# Minibinder substitutions against a Methylococcaceae lipocalin-like protein

The target was a lipocalin-like domain-containing protein from a Methylococcaceae bacterium.

Target sequence: MKFIKLIIITSLMVPFTANAETALNQSDILGSWNLNWEANNPTGEGANSGSNFETTWSFKSDGSMTSSSINFDPNTRVKNFSATLKYRIEDGKLIKQVAPGRSTEDSCAAVEMNGSDLLLKCRFRYFSLTKK

Starting binder: MVKLLDASKYDKYVIVDIEDDDGREYILYKNLKSDVYIATREGGSFTSFDDLDDEMKEIAKKAAKKFQ

Here is the predicted structure of the unmutated complex.
């Protein structure tokens, strides 16, 4: 009389690698974010991190966003600049105007998102953001 | 080749869109009341106008002049 022991329903914890982009909701991005860097790659290698500019992206619930920059160079002719753009969330992606009054839009996927950090992949560049 | 993509008056600015030789797009804001330009890449960080290619600078100035 042989009992076939039930062996191993639990033997494989296959590492689950989530390479998928994270779907954005408006609630995920509302508020203000510091722009840490922008680059042609997802790691920020070669990014201009030594700039005298500090840039903030602010998203409002009314579908407007502001890109605002302060230049700390004491000799600059332009200390502050801001532009207001329309944005929306469509199919889990950030869609925003490329400039005020333009119908041309950029499309950005969240390729990394945790509580206060967001990495966006847009048409031409990656943008690293940290919630203020 | 550097290309002028668009130019229009918006609020207190002339906004000029340019594509460089590598296909990168620049958005240039000229204040209507001064000779100062601000350059950005498609809603990203600032790029100094003075650091742009001379051809890009001249195309932007020529395009903005139509609104003076």
């Amino acid at each position: 009389m042989k009992f076939i022991k039930l062996i191993i329903i639990t033997s494989l914890m296959v590492p689950f690698t989530a390479n998928a982009e994270t779907a954005l909701n408006q609630s995920d991005i509302l508020g203000s974010w510091n722009l840490n860097w922008e680059a042609n790659n997802p790691t920020g290698e070669g990014a201009n991190s030594g700039s005298n500019f500090e840039t903030t992206w602010s998203f409002k619930s009314d579908g407007s966003m502001t890109s605002s920059s302060i230049n700390f160079d004491p000799n600059t002719r332009v200390k502050n600049f801001s532009a207001t753009l329309k944005y929306r969330i469509e199919d889990g992606k950030l869609i925003k105007q490329v400039a005020p009054g333009r119908s041309t839009e950029d499309s950005c996927a969240a390729v990394e998102m945790n509580g206060s950090d967001l990495l966006l992949k847009c048409r031409f560049r990656y943008f690293s953001l940290t919630k203020k | 080749m550097v290309k002028l993509l668009d130019a229009s008056k918006y609020d207190k600015y002339v906004i000029v869109d340019i594509e460089d030789d590598d296909g990168r797009e620049y958005i240039l804001y000229k204040n209507l009341k001064s000779d100062v330009y601000i350059a950005t890449r498609e809603g990203g960080s600032f790029t100094s106008f003075d650091d742009l290619d001379d051809e890009m600078k001249e195309i932007a100035k020529k395009a903005a002049k139509k609104f003076q």

All structures and binding outcomes here were predicted by computer, not measured.

## Contacts with target R102, R77 and F81

The first design, I15V, shortened a binder side chain that lay against target P100 and R102, at a position whose backbone hydrogen-bonded to R102. It was predicted to lose affinity relative to the starting binder, which stayed the template. No reliable pose emerged, but valine may have been too short to fill the space.

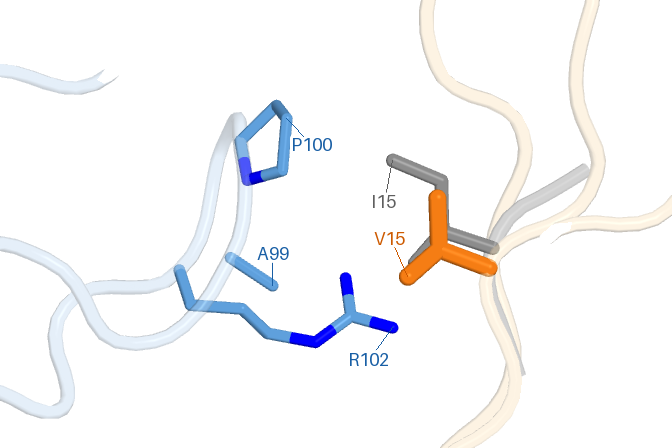
Binder substitution I15V near target A99, P100 and R102, with the old side chain gray, the new one orange and target residues blue. Here and below, any dashes link polar atoms that lie close in one sampled model; the text follows the consensus of the predictions, so the two can differ.

S8N/V36E/F46Y altered a hydrogen-bond partner of target R102, a valine against target R77 and V78, and a ring against target F53, S69 and F81. With all three applied, predicted binding was greatly reduced. The model could not place this binder with confidence, and no single substitution could be blamed.

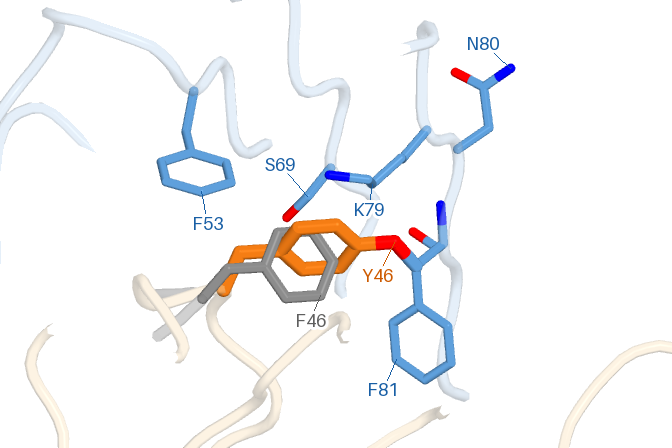
F46Y with target F53, S69, K79, N80 and F81.

In D35Q/V36A, the old aspartate had formed a salt bridge with target R77, and the valine had touched R77 and V78. The model indicated that the pair likely enhanced binding, and it became the template. Neither new residue kept a steady contact, but the backbone of binder G43 gained hydrogen bonds to target E38, W57 and S67, while binder S45 lost those to E38. Loosening one edge may have let this loop settle differently.

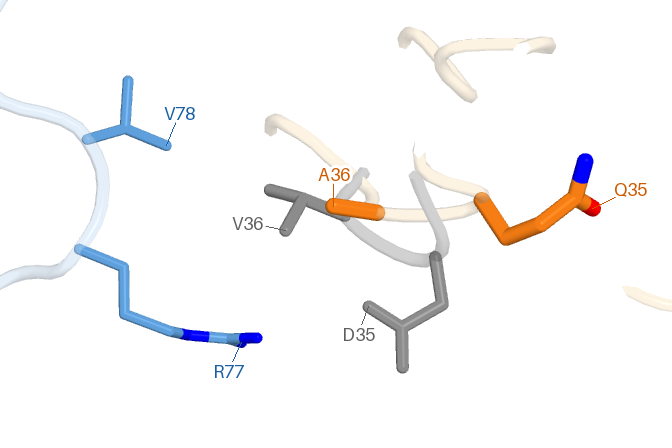
D35Q/V36A with target R77 and V78.

D6K reversed the charge of a binder residue that rested on target R102 and formed a salt bridge with it. The template was predicted to be the far better binder. The variant had no dependable pose, plausibly because the lysine repelled the arginine.

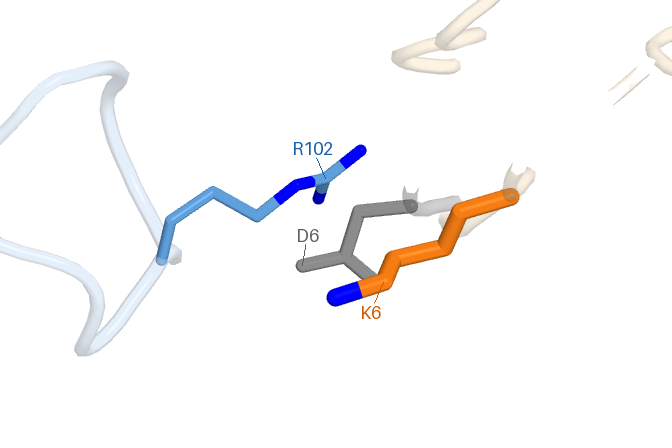
D6K with target R102.

D6K/E42G combined that reversal with removal of a binder glutamate that touched target F127 and sat near the like-charged D106. Judged against the template, its modelled hold was looser. The binder shifted, leaving K6 against the positive R102 and G42 just grazing D106. The penalty was smaller than for D6K alone, so the glycine may have partly compensated.

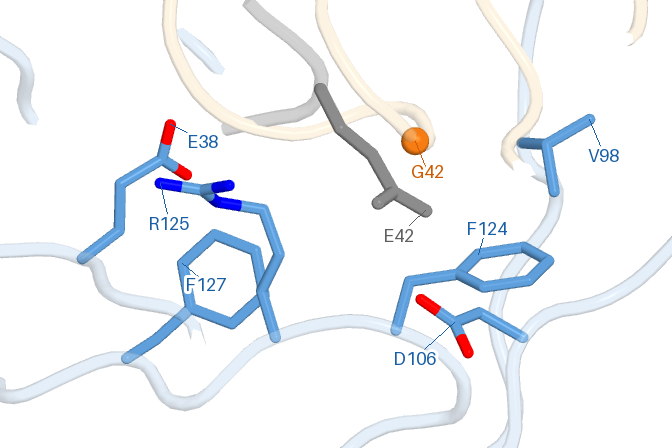
E42G with target E38, V98, D106, F124, R125 and F127.

S8D put an acid in place of the binder serine that hydrogen-bonded to target R102. The design showed a loss in predicted affinity. D8 hardly reached R102, suggesting that a complementary charge could not replace a well-positioned hydroxyl.

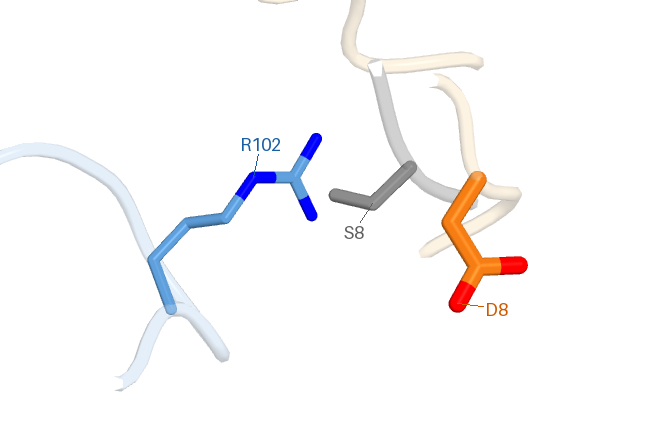
S8D with target R102.

## The binder loop from position 42 to 47

T47M lengthened a binder loop residue that had no consistent target contact. With it applied, computed binding was reduced. M47 only brushed target F53, the pose moved, and binder G43 lost its bonds to target E38, W57 and S67. The methionine apparently offered little in return.

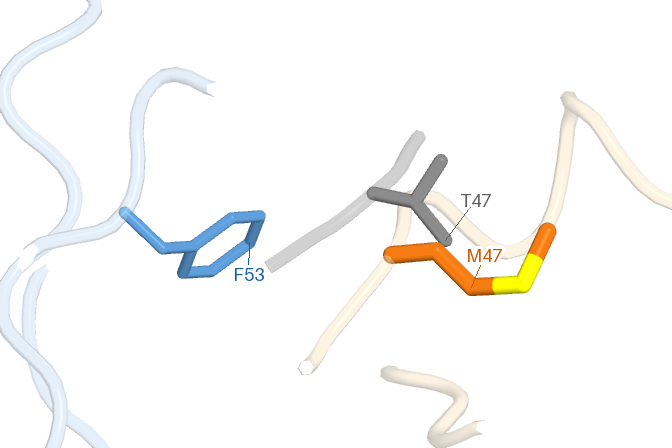
T47M with target F53.

E42A trimmed the binder glutamate beside target D106 and F127. According to the model, this likely diminished binding. A42 made no lasting contact, and the binder again shifted and lost those G43 bonds. Any relief of charge repulsion was seemingly not enough.

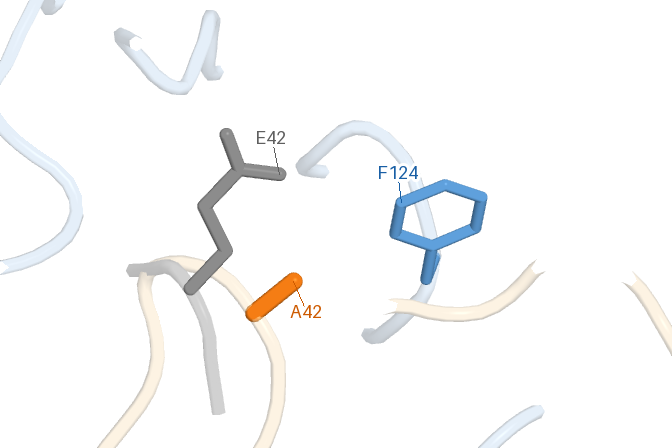
E42A with target F124, the old binder overlaid on the new pose.

N31I/E42G/T47M changed that glutamate along with binder N31 and T47, neither of which touched the target consistently. The design was predicted to outperform the template, and replaced it. In a shifted pose, I31 packed against target V78, while G42 and M47 only skimmed target V98 and F53. Binder D17 pressed against target R102, and binder E25 formed a salt bridge with target R123. The G43 bonds disappeared here too, so they were evidently dispensable. The hydrophobic I31 contact was a plausible contributor, but N31I was never tested alone.

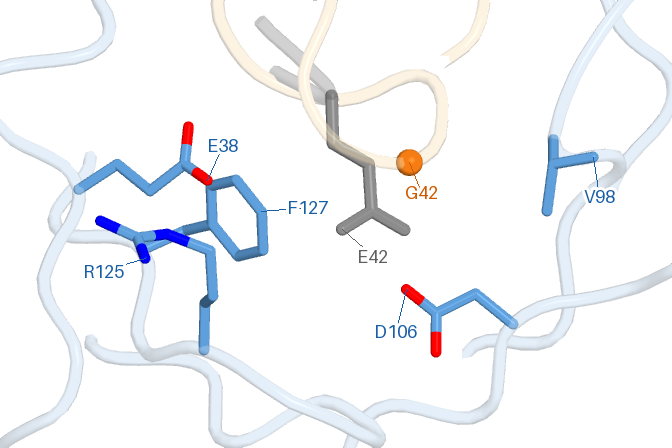
E42G with target E38, V98, D106, R125 and F127.

## Along target residues 77–83 and 98–102

S34N enlarged a binder loop serine with no regular target contact. Compared with the template, its predicted hold was looser. N34 made only glancing contact with target R77 and V78, while binder R41 and F46 lost their packing on target E38 and T55. The contacts gave no clear cause.

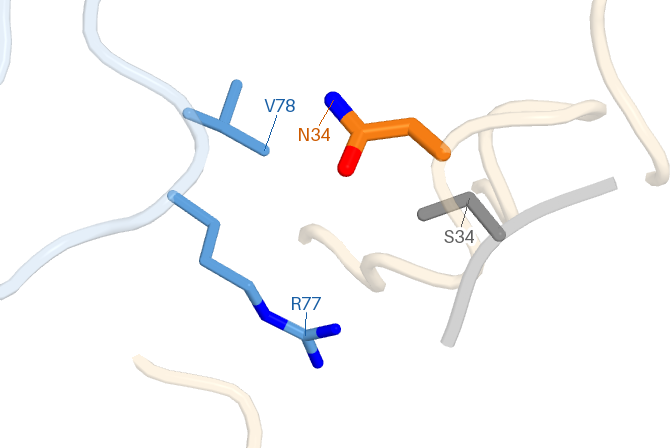
S34N with target R77 and V78.

D17F replaced a binder aspartate that lay against target R102 and paired with its charge. Predicted affinity fell below the template's. F17 touched target V98, A99 and R102, but the salt bridge was gone, as were binder I15's packing and backbone bond with R102. The added hydrophobic contact probably could not repay those losses.

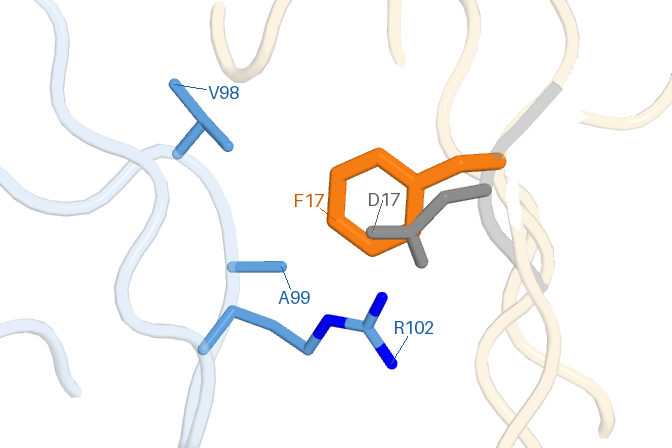
D17F with target V98, A99 and R102.

Y29H changed the binder tyrosine that spanned target F81, A83 and P100. With this substitution, modelled binding was sharply reduced. H29 reached only F81, suggesting that the smaller, more polar ring could not cover this nonpolar patch.

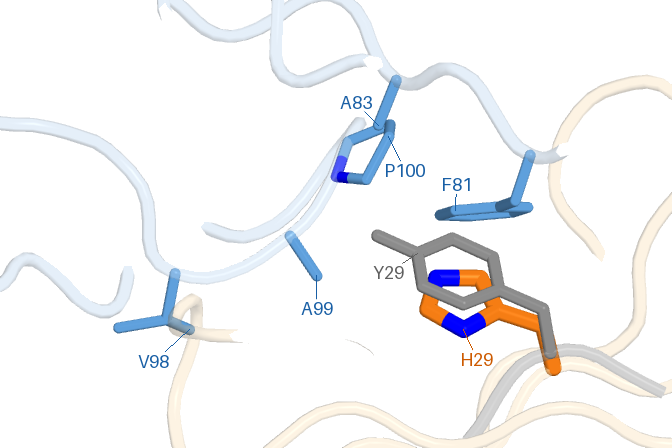
Y29H with target F81, A83, V98, A99 and P100.

Y10W enlarged the binder ring resting on target P100 and G101. By the model's account it likely had no effect on binding, and the template kept its tyrosine. W10 retained P100 and exchanged G101 for target A83, apparently an even trade.

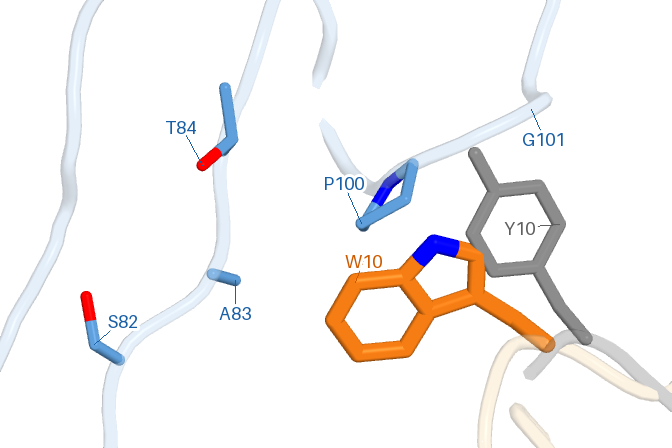
Y10W with target S82, A83, T84, P100 and G101.

## Against the target's sheet

G43Q added a side chain where the binder backbone hydrogen-bonded to target K96. The template was predicted to bind far better. Q43 bonded through its backbone to target S67 instead and touched V98, while binder Y29 and I31 lost contact with target A83 and V78. The loop probably needed glycine's small size or flexibility to sit properly.

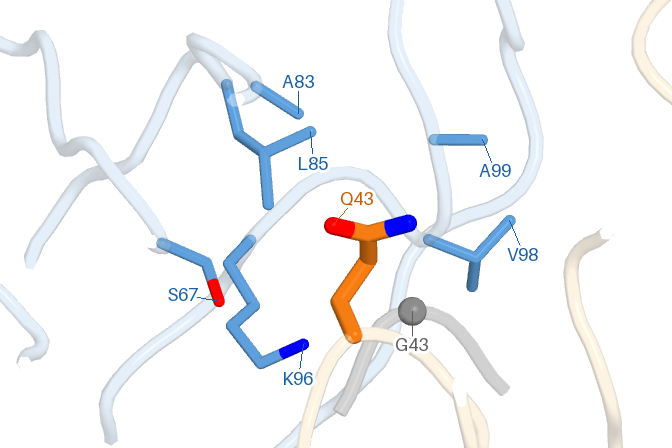
G43Q with target S67, A83, L85, K96, V98 and A99.

R24K/F46I altered a binder arginine near the like-charged target R125 and a ring that covered target F53, T55, S67, S68, S69 and F81. Against the template, the variant's computed hold was looser. K24 had no stable contact, and I46 kept only F53 and F81. Losing the broad ring was a likely cause, though the two substitutions were not separated.

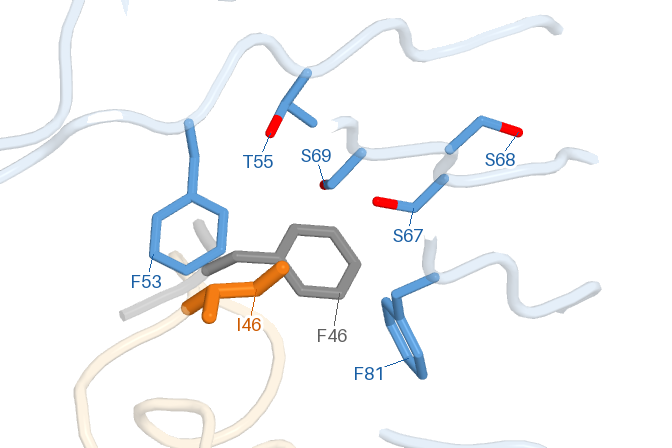
F46I with target F53, T55, S67, S68, S69 and F81.

Y13N put a small amide in place of a binder ring that leaned on target F81. The design showed a gain in predicted affinity and became the template. N13 still touched F81, while binder I31 and I38 gained packing on target F81 and F53, respectively, and binder R24 no longer sat close to target R125. Removing bulk may have let the isoleucines move closer.

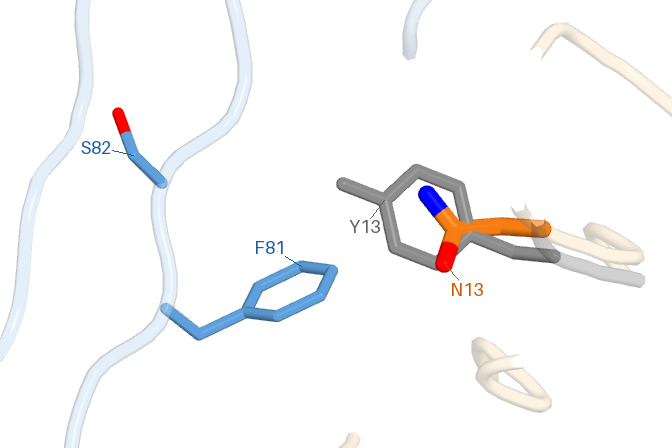
Y13N with target F81 and S82.

S45A removed the hydroxyl from a binder serine that touched target T55 and hydrogen-bonded to target E38 through both side chain and backbone. With it applied, predicted binding was enhanced, and it was kept. A45 retained the backbone bond and the T55 contact, while binder F46 traded target F53 for A83. The hydroxyl's bond may not have repaid the cost of shedding water.

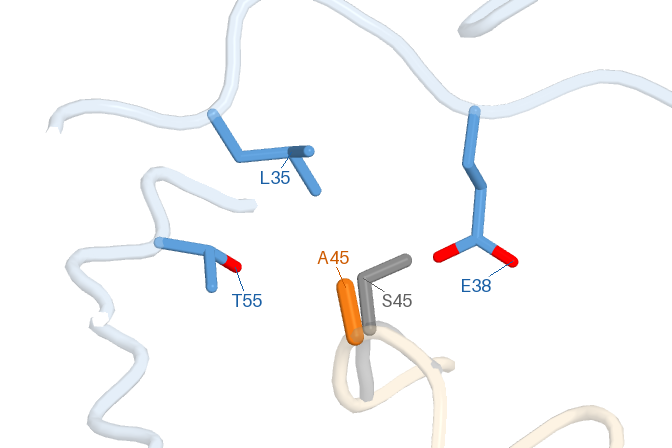
S45A with target L35, E38 and T55.

## The resulting complex

The best design carried Y13N/N31I/D35Q/V36A/E42G/S45A/T47M. It was predicted to bind far better than the starting binder, with a confidently modelled interface.

Final binder: MVKLLDASKYDKNVIVDIEDDDGREYILYKILKSQAYIATRGGGAFMSFDDLDDEMKEIAKKAAKKFQ

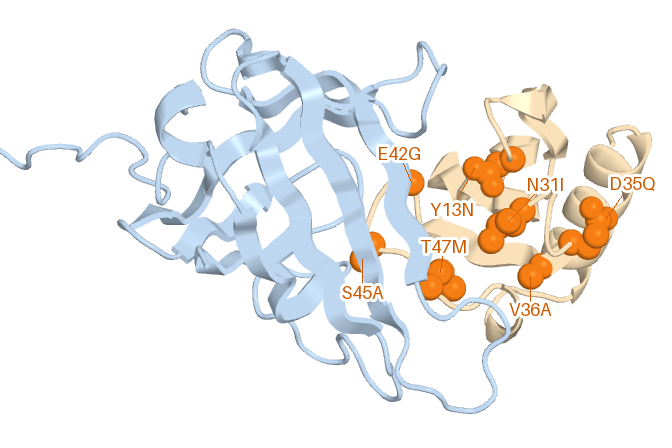
The whole final complex, with the target pale blue, the binder pale orange and side chains that differ from the start as orange spheres.

## What the target wants from a binder

Around target R102, the predictions favored acids at binder positions 6 and 17, serine at 8 and isoleucine at 15. They disfavored lysine at 6, aspartate at 8, valine at 15 and phenylalanine at 17.

On the nonpolar surface around target V78, F81 and P100, they favored large aromatic rings at binder positions 10 and 29, with tryptophan tolerated at 10 and histidine costly at 29. Asparagine was preferred to tyrosine at 13, making room, it seemed, for binder I31 and I38.

In the binder loop, they favored glycine at 43 and alanine at 45, whose backbones bonded to target K96 and E38. Phenylalanine at 46 made broad contact, and both designs that replaced it fared worse, though each carried other substitutions. The substitutions at 31, 35, 36, 42 and 47 were favored only in combination. On their own, alanine at 42, methionine at 47 and asparagine at 34 each lowered predicted binding, as a bulky glutamine at 43 did severely.